# Designing a minibinder for RfaH

The target is the transcription/translation regulatory transformer protein RfaH from Vibrio.

Target sequence: MKRWFLIYCKRHEQKRAYQNLTNQKVECFYPKILVSSFSDGKAKKSEVPICPSYMFVRFDDEHGKMFSAIRSTRGVVDFIRFGSYPKEVPAALILALKSICSHEGASIEGENEGLEKHSLYSYCDKLGTIVKENNVEHREMMFVRMLSESRC

Starting binder: MKLKRIIKIFKEFVEENKDEVSSSFVKAEIEDGLEKKFKRYLKGLKKEDEDSEEEKFLKYAKQLLLDDKVYEKFLKFLKRKLQ

Structure prediction before any mutation:
């Protein structure tokens, strides 16, 4: 069964890590949002990573080799864990992230079976607060805290 | 007490307590340049915050360690190193 995990990437190597993982057929998700700013009397939009240092990876470790392969990929520092084992990311959190990254709701594709709508709405609320934080360090710390308190 | 020494002691604590700390997260933050990340963290604080830089670092460290029990162990470790 495929599961989502979070990895931490080396500074300035996130794009390289994404490319290397994708070449290994690992499904990767690096969420970005459109951020509006006001400059010279005009609104400007740009894509900004929600958590620049982190990337989501999805894989099936049924054969017991994927954690090691991903961990040793160039640009990857390690999996995020809050104990002895890498933290599985709830599917509801992934759906919430994809919903926030799409202004038209087109990113609702994914693992829908068995998901609680309560969990999805709860993550959307928390992510709404997180994305309003302009300071990257604060935003990443808020996200990691939310993940540490999550349940699958 | 000086901020640089507290930061050094924090790094020592993480290294000596790898099994109890969420080491992949905290260790990655240290390798990425903890002092620079803390500086950027400070820029996100309200200007009205009158805590010392040392107190602000302790709050930052608490957030990095995530677990209150681990943070309390860090505080005890810090007190011993500062004797």
């Amino acid at each position: 069964m495929k599961r989502w995990f979070l990895i931490y990437c080396k500074r300035h190597e996130q794009k390289r890590a994404y490319q290397n993982l994708t070449n290994q057929k690992v499904e990767c998700f690096y969420p970005k949002i459109l951020v509006s700013s006001f400059s010279d009397g005009k609104a400007k939009k740009s894509e900004v990573p929600i958590c620049p240092s982190y990337m989501f990876v999805r894989f099936d470790d049924e054969h017991g080799k994927m954690f090691s392969a991903i961990r040793s990929t160039r640009g990857v520092v390690d999996f995020i864990r809050f104990g002895s084992y890498p933290k599985e990311v709830p599917a509801a959190l992934i759906l919430a992230l994809k919903s926030i990254c799409s202004h038209e709701g087109a990113s609702i594709e994914g693992e829908n079976e068995g998901l609680e709508k309560h969990s999805l709405y709860s993550y959307c609320d928390k992510l709404g607060t997180i994305v309003k934080e302009n300071n990257v360090e604060h935003r990443e710390m808020m996200f990691v805290r939310m993940l540490s308190e999550s349940r699958c | 007490m000086k901020l640089k020494r507290i930061i050094k002691i924090f790094k020592e604590f993480v290294e000596e307590n790898k099994d109890e700390v969420s080491s992949s997260f905290v260790k990655a933050e240290i390798e990425d340049g903890l002092e620079k990340k803390f500086k950027r963290y400070l820029k996100g604080l309200k200007k009205e915050d009158e805590d010392s830089e040392e107190e602000k670092f302790l709050k930052y460290a608490k957030q990095l360690l995530l677990d209150d029990k681990v943070y309390e162990k860090f505080l005890k470790f810090l007190k011993r190193k500062l004797q």

All structures and outcomes here are computed predictions, not measurements.

## 1. Q63->L

Binder Q63, in helix 4, packs on target M141. True or false: Q63->L strengthens binding.

Prediction: True, binding improves, and the swap is kept. L63 still touches M141, now joined by binder F25. Leucine probably suits the nonpolar methionine better than an amide does.

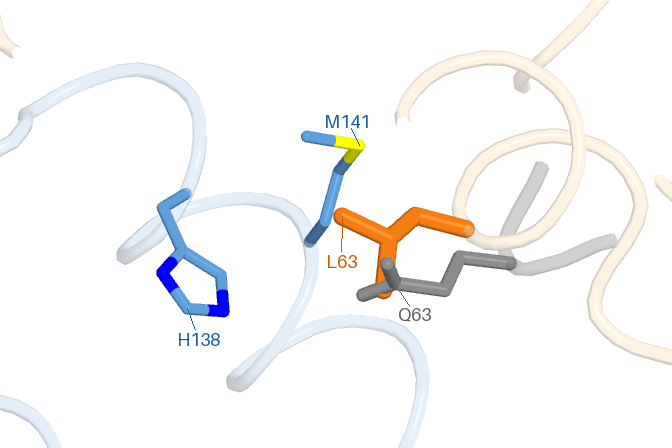
Q63->L beside target H138 and M141, with the old side chain gray, the new orange and target residues blue. Throughout, dashed lines are the polar contacts of just the one model drawn; the text counts only contacts that most of the models share.

## 2. E29->Q

Binder E29, in helix 2, rests against target Y8, near the like-charged E140. Which binds more strongly, E29->Q or the best design so far?

Prediction: The best design so far. Q29 sheds the charge and hydrogen-bonds to target Y54, but binder S22 and S24 lose bonds to the backbone of target F82 and R81, which may outweigh that gain.

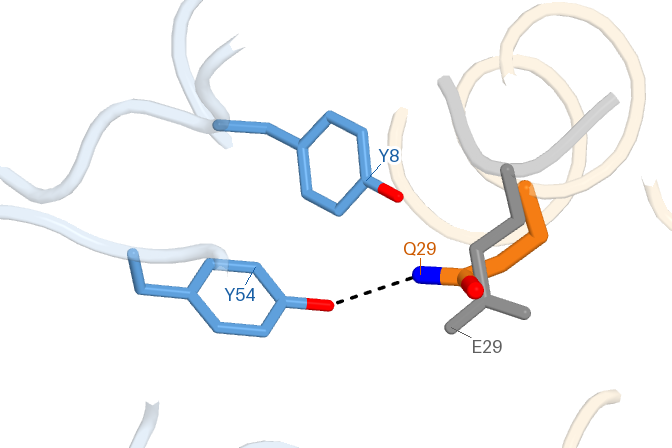
E29->Q with target Y8 and Y54.

## 3. K37->A

Binder K37, in helix 3, hydrogen-bonds to target Y8 and S53, lies against E137 and forms a salt bridge with E140. True or false: K37->A changes binding very little.

Prediction: False; binding deteriorates sharply, and no reliable complex emerges. Alanine presumably lacks the reach and charge this polar site needs.

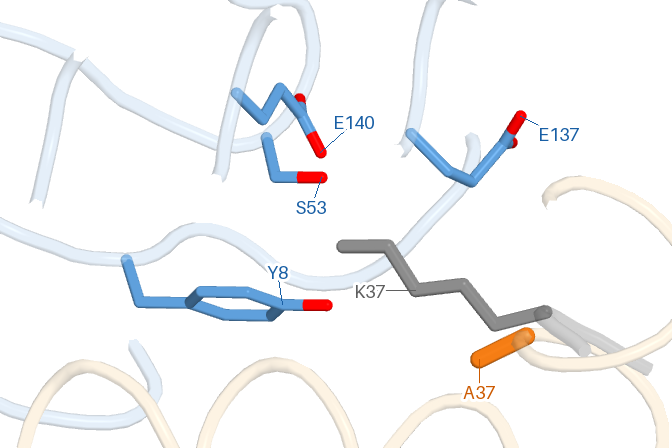
K37->A, overlaid on the earlier pose, with target Y8, S53, E137 and E140.

## 4. S22->G/F25->L/R40->F

Binder S22 hydrogen-bonds to target F82's backbone, F25 contacts target Y54, M141 and V144, and R40 pairs with target E137 beside R11. What does S22->G/F25->L/R40->F do to binding?

Prediction: It greatly impairs binding, leaving the pose uncertain. Losing the hydroxyl, the ring at 25 or the charge could each contribute.

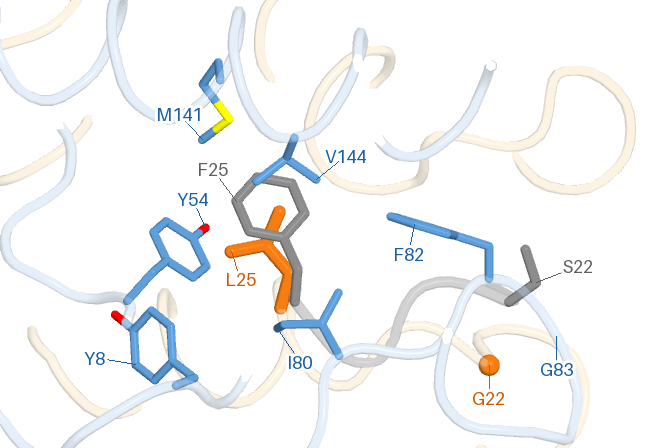
F25->L and S22->G with target Y54, F82, M141 and V144.

## 5. L66->R

Binder L66, in a loop, packs on target F82 and R145, with a backbone hydrogen bond to the latter. True or false: L66->R strengthens binding.

Prediction: False; binding gets much weaker. R66 keeps the packing and hydrogen-bonds to target S148, but loses the backbone bond. A charge probably fits poorly where leucine covers a ring and an arginine's stem.

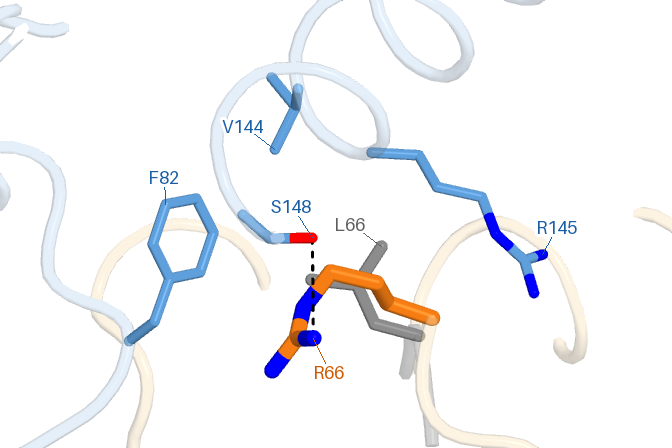
L66->R with target F82, R145 and S148.

## 6. Y41->L

Binder Y41, in helix 3, spans target N135, E137, H138 and M141. Rank Y41->L against the best design so far for binding.

Prediction: The best design so far is much stronger, and the mutant has no dependable placement. Leucine likely cannot cover this broad patch as a ring does.

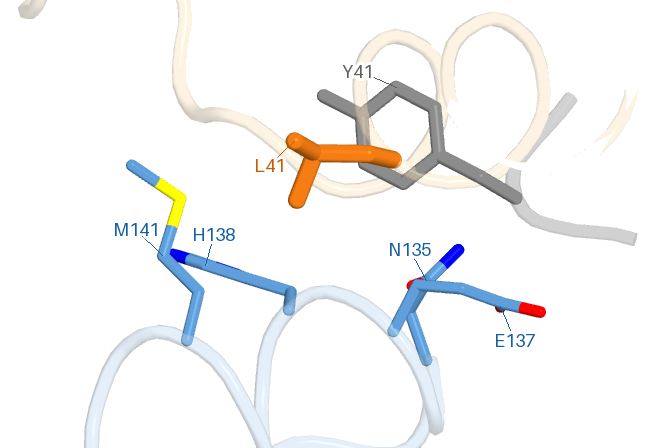
Y41->L with target N135, E137, H138 and M141.

## 7. K37->L

Binder K37 links target Y8, S53, E137 and E140. True or false: K37->L has little effect on binding.

Prediction: False; binding falls steeply, with no trustworthy pose. Leucine fares poorly despite being larger than alanine, suggesting that lysine's charged tip matters.

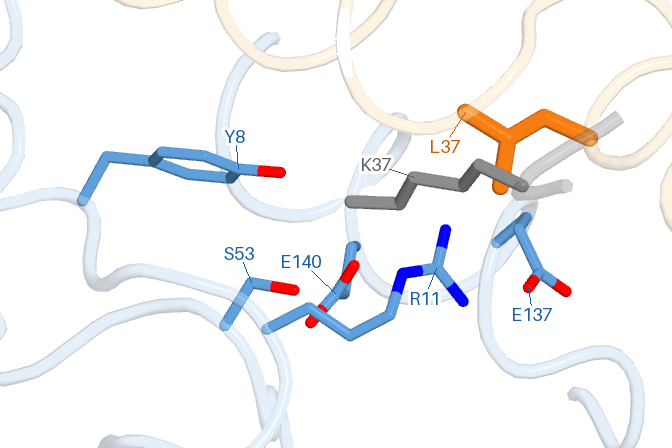
K37->L with target Y8, S53, E137 and E140.

## 8. E31->K/D32->S/Y41->R

Binder E31 touches target V77, D32 hydrogen-bonds to target Y8 and R11's backbone, and Y41 covers the target's H138 patch. Explain how E31->K/D32->S/Y41->R affects binding.

Prediction: It severely impairs binding, and docking becomes uncertain. Added positive charge near target K10 and R11, or the missing ring, may be responsible, but no swap is isolated.

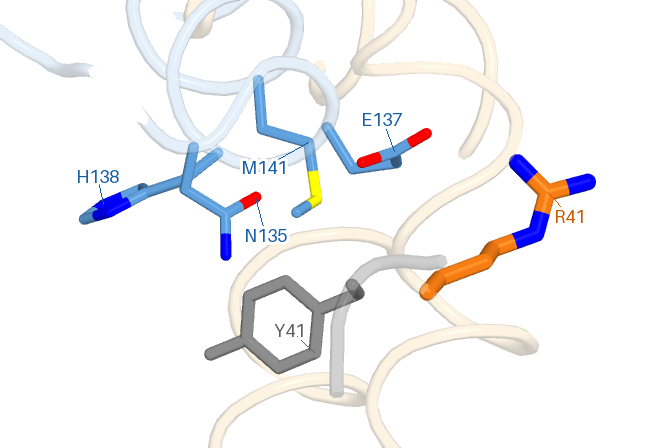
Y41->R, overlaid on the earlier pose, with target N135, E137, H138 and M141.

## 9. L63->I/L64->H/L66->V

Binder L63 and L64 sit against target M141, and L66 against target F82 and R145. True or false: L63->I/L64->H/L66->V strengthens binding.

Prediction: False; binding gets far weaker. I63 stays on target M141, H64 makes no lasting contact, and V66 keeps only target F82. Together they probably thin the nonpolar packing.

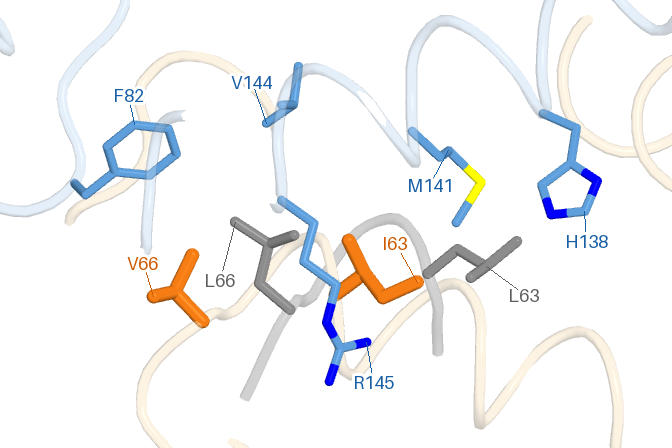
L66->V and L63->I with target F82, M141 and R145.

## 10. S24->W/L45->Q/Y60->I

Binder S24 hydrogen-bonds to the backbone of target F79 and R81, L45 grazes target N135, and Y60 meets target M141. Which binds more strongly, S24->W/L45->Q/Y60->I or the best design so far?

Prediction: The best design so far, by a wide margin; the mutant cannot be placed reliably. Tryptophan may crowd the backbone that serine bonds to, though the other swaps could share the blame.

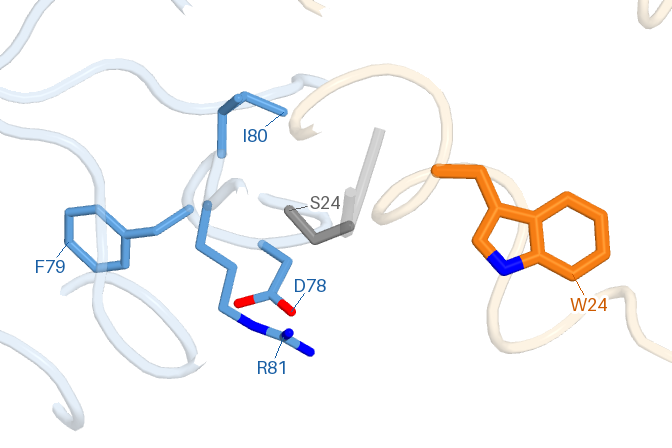
S24->W, overlaid on the earlier pose, with target F79 and R81.

## 11. S23->D/D32->E/R40->K

Binder S23 touches target F82, D32 engages target Y8, K10 and R11, and R40 contacts target R11 and E137. True or false: S23->D/D32->E/R40->K barely changes binding.

Prediction: False; binding deteriorates greatly. D23 only brushes target R81, E32 retains just target R11, and K40 touches target E137 and N135 without a salt bridge. Even charge-preserving swaps seem to disturb the geometry, though their separate effects are unknown.

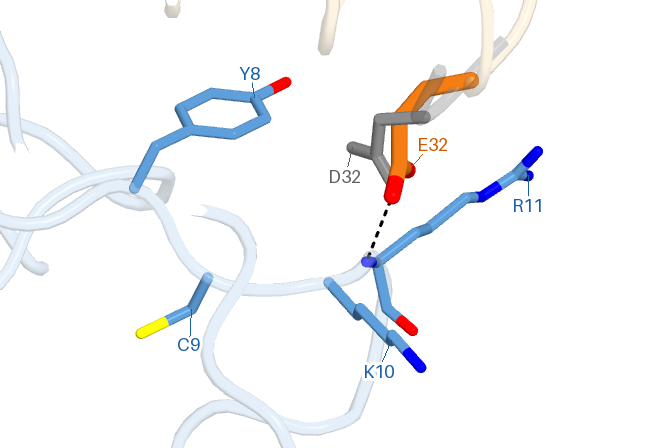
D32->E with target Y8, K10 and R11.

## 12. R40->M

Binder R40, in helix 3, forms a salt bridge with target E137 while lying against the like-charged R11. What does R40->M do to binding?

Prediction: It strongly impairs binding, and no convincing complex forms. The salt bridge is probably worth more than relief from the repulsion.

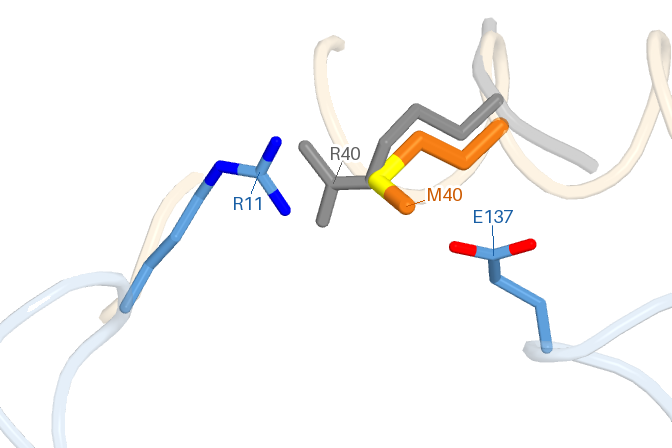
R40->M, overlaid on the earlier pose, with target R11 and E137.

## 13. L66->D

Binder L66 nestles against target F82 and R145. True or false: L66->D strengthens binding.

Prediction: False; binding weakens greatly. D66 forms a salt bridge with target R145 but gives up the packing. With arginine also faring badly, this position appears to prefer a nonpolar side chain to either charge.

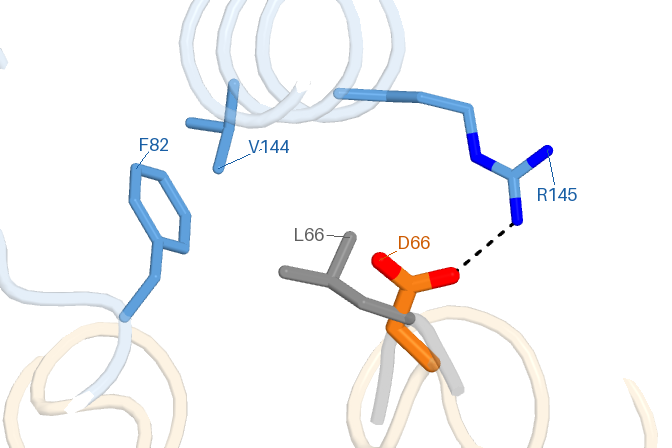
L66->D with target F82, V144 and R145.

## 14. A28->T/E31->L/L66->A

Binder A28 contacts target Y8, E31 target V77, and L66 target F82 and R145. Rank A28->T/E31->L/L66->A against the best design so far for binding.

Prediction: The best design so far is far stronger, and the mutant's pose is unresolved. Crowding at 28 or lost packing at 66 are plausible causes, neither tested alone.

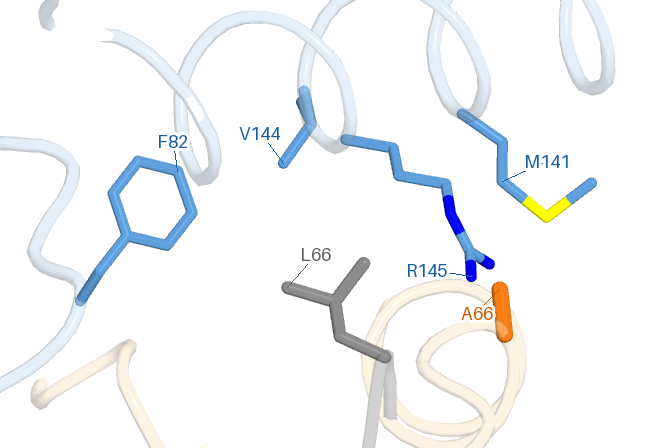
L66->A with target F82, V144 and R145.

## 15. K18->P/E48->D/D51->E

Binder loop residues K18, E48 and D51 make no persistent target contact. True or false: K18->P/E48->D/D51->E changes binding very little.

Prediction: False; binding improves, and all three swaps are kept. The new residues also stay off the target, so contacts do not explain the gain. Proline might stiffen its loop, but no swap can be credited alone.

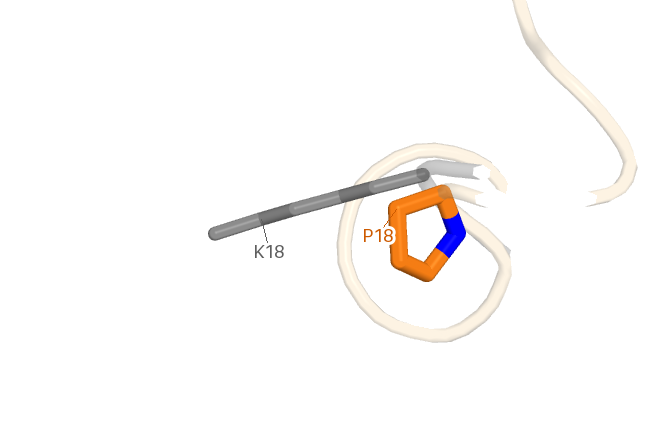
K18->P, with no target residue near enough to draw.

## 16. S22->G/E29->Q/Q83->R

Binder S22 now makes a backbone hydrogen bond to target R81, E29 lies on target Y8 near E140, and Q83 has no regular contact. Explain what S22->G/E29->Q/Q83->R does to binding.

Prediction: It impairs binding. G22 only skims target R81, F82 and G83, Q29 again bonds to target Y54, and R83 stays clear. E29->Q was unfavorable alone, so it may contribute here.

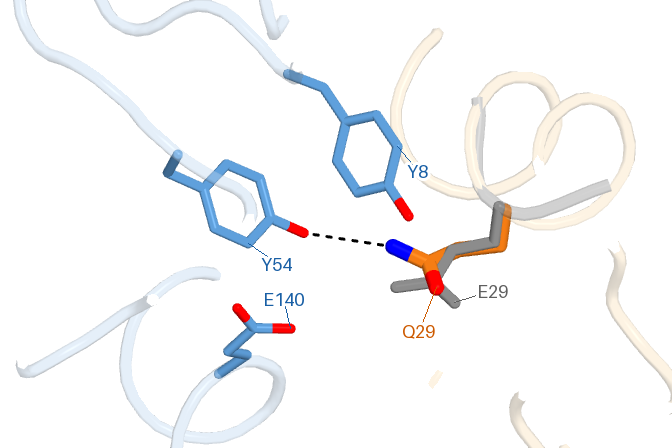
E29->Q with target Y8, Y54 and E140.

## What RfaH wants from a binder

The best design overall carries K18->P/E48->D/D51->E/Q63->L. It is predicted to bind better than the start, with a confidently modelled interface.

Final binder: MKLKRIIKIFKEFVEENPDEVSSSFVKAEIEDGLEKKFKRYLKGLKKDDEESEEEKFLKYAKLLLLDDKVYEKFLKFLKRKLQ

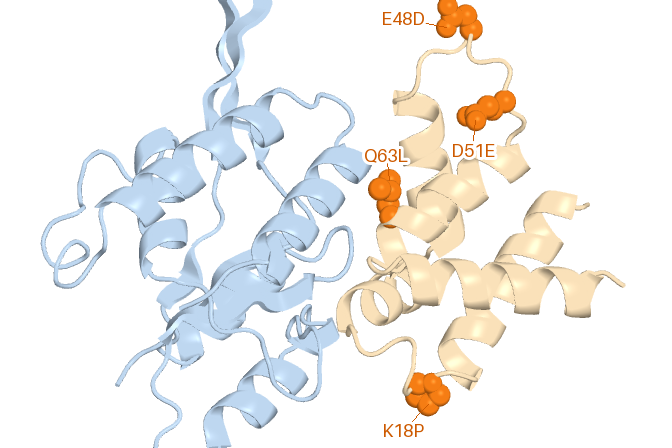
The final complex, with the target pale blue, the binder pale orange and changed side chains as orange spheres.

The predictions favor nonpolar and aromatic packing on the target's M141 helix and nearby F82. Single swaps support leucine at binder positions 63 and 66 and tyrosine at 41. Binder F25, Y60 and L64 add to this surface, though they were changed only in combinations.

They also favor long, positive side chains facing the target's acidic residues: binder K37 for target E140 and binder R40 for target E137. Less directly, they support small serines at binder 22 to 24 along the target's F79 to F82 backbone, and binder A28 and D32 beside target Y8.

The modelled results argue against charge at binder 66, nonpolar replacements at 37 or 40, leucine at 41 and glutamine at 29. A new hydrogen bond or salt bridge does not appear to repay the loss of established contacts.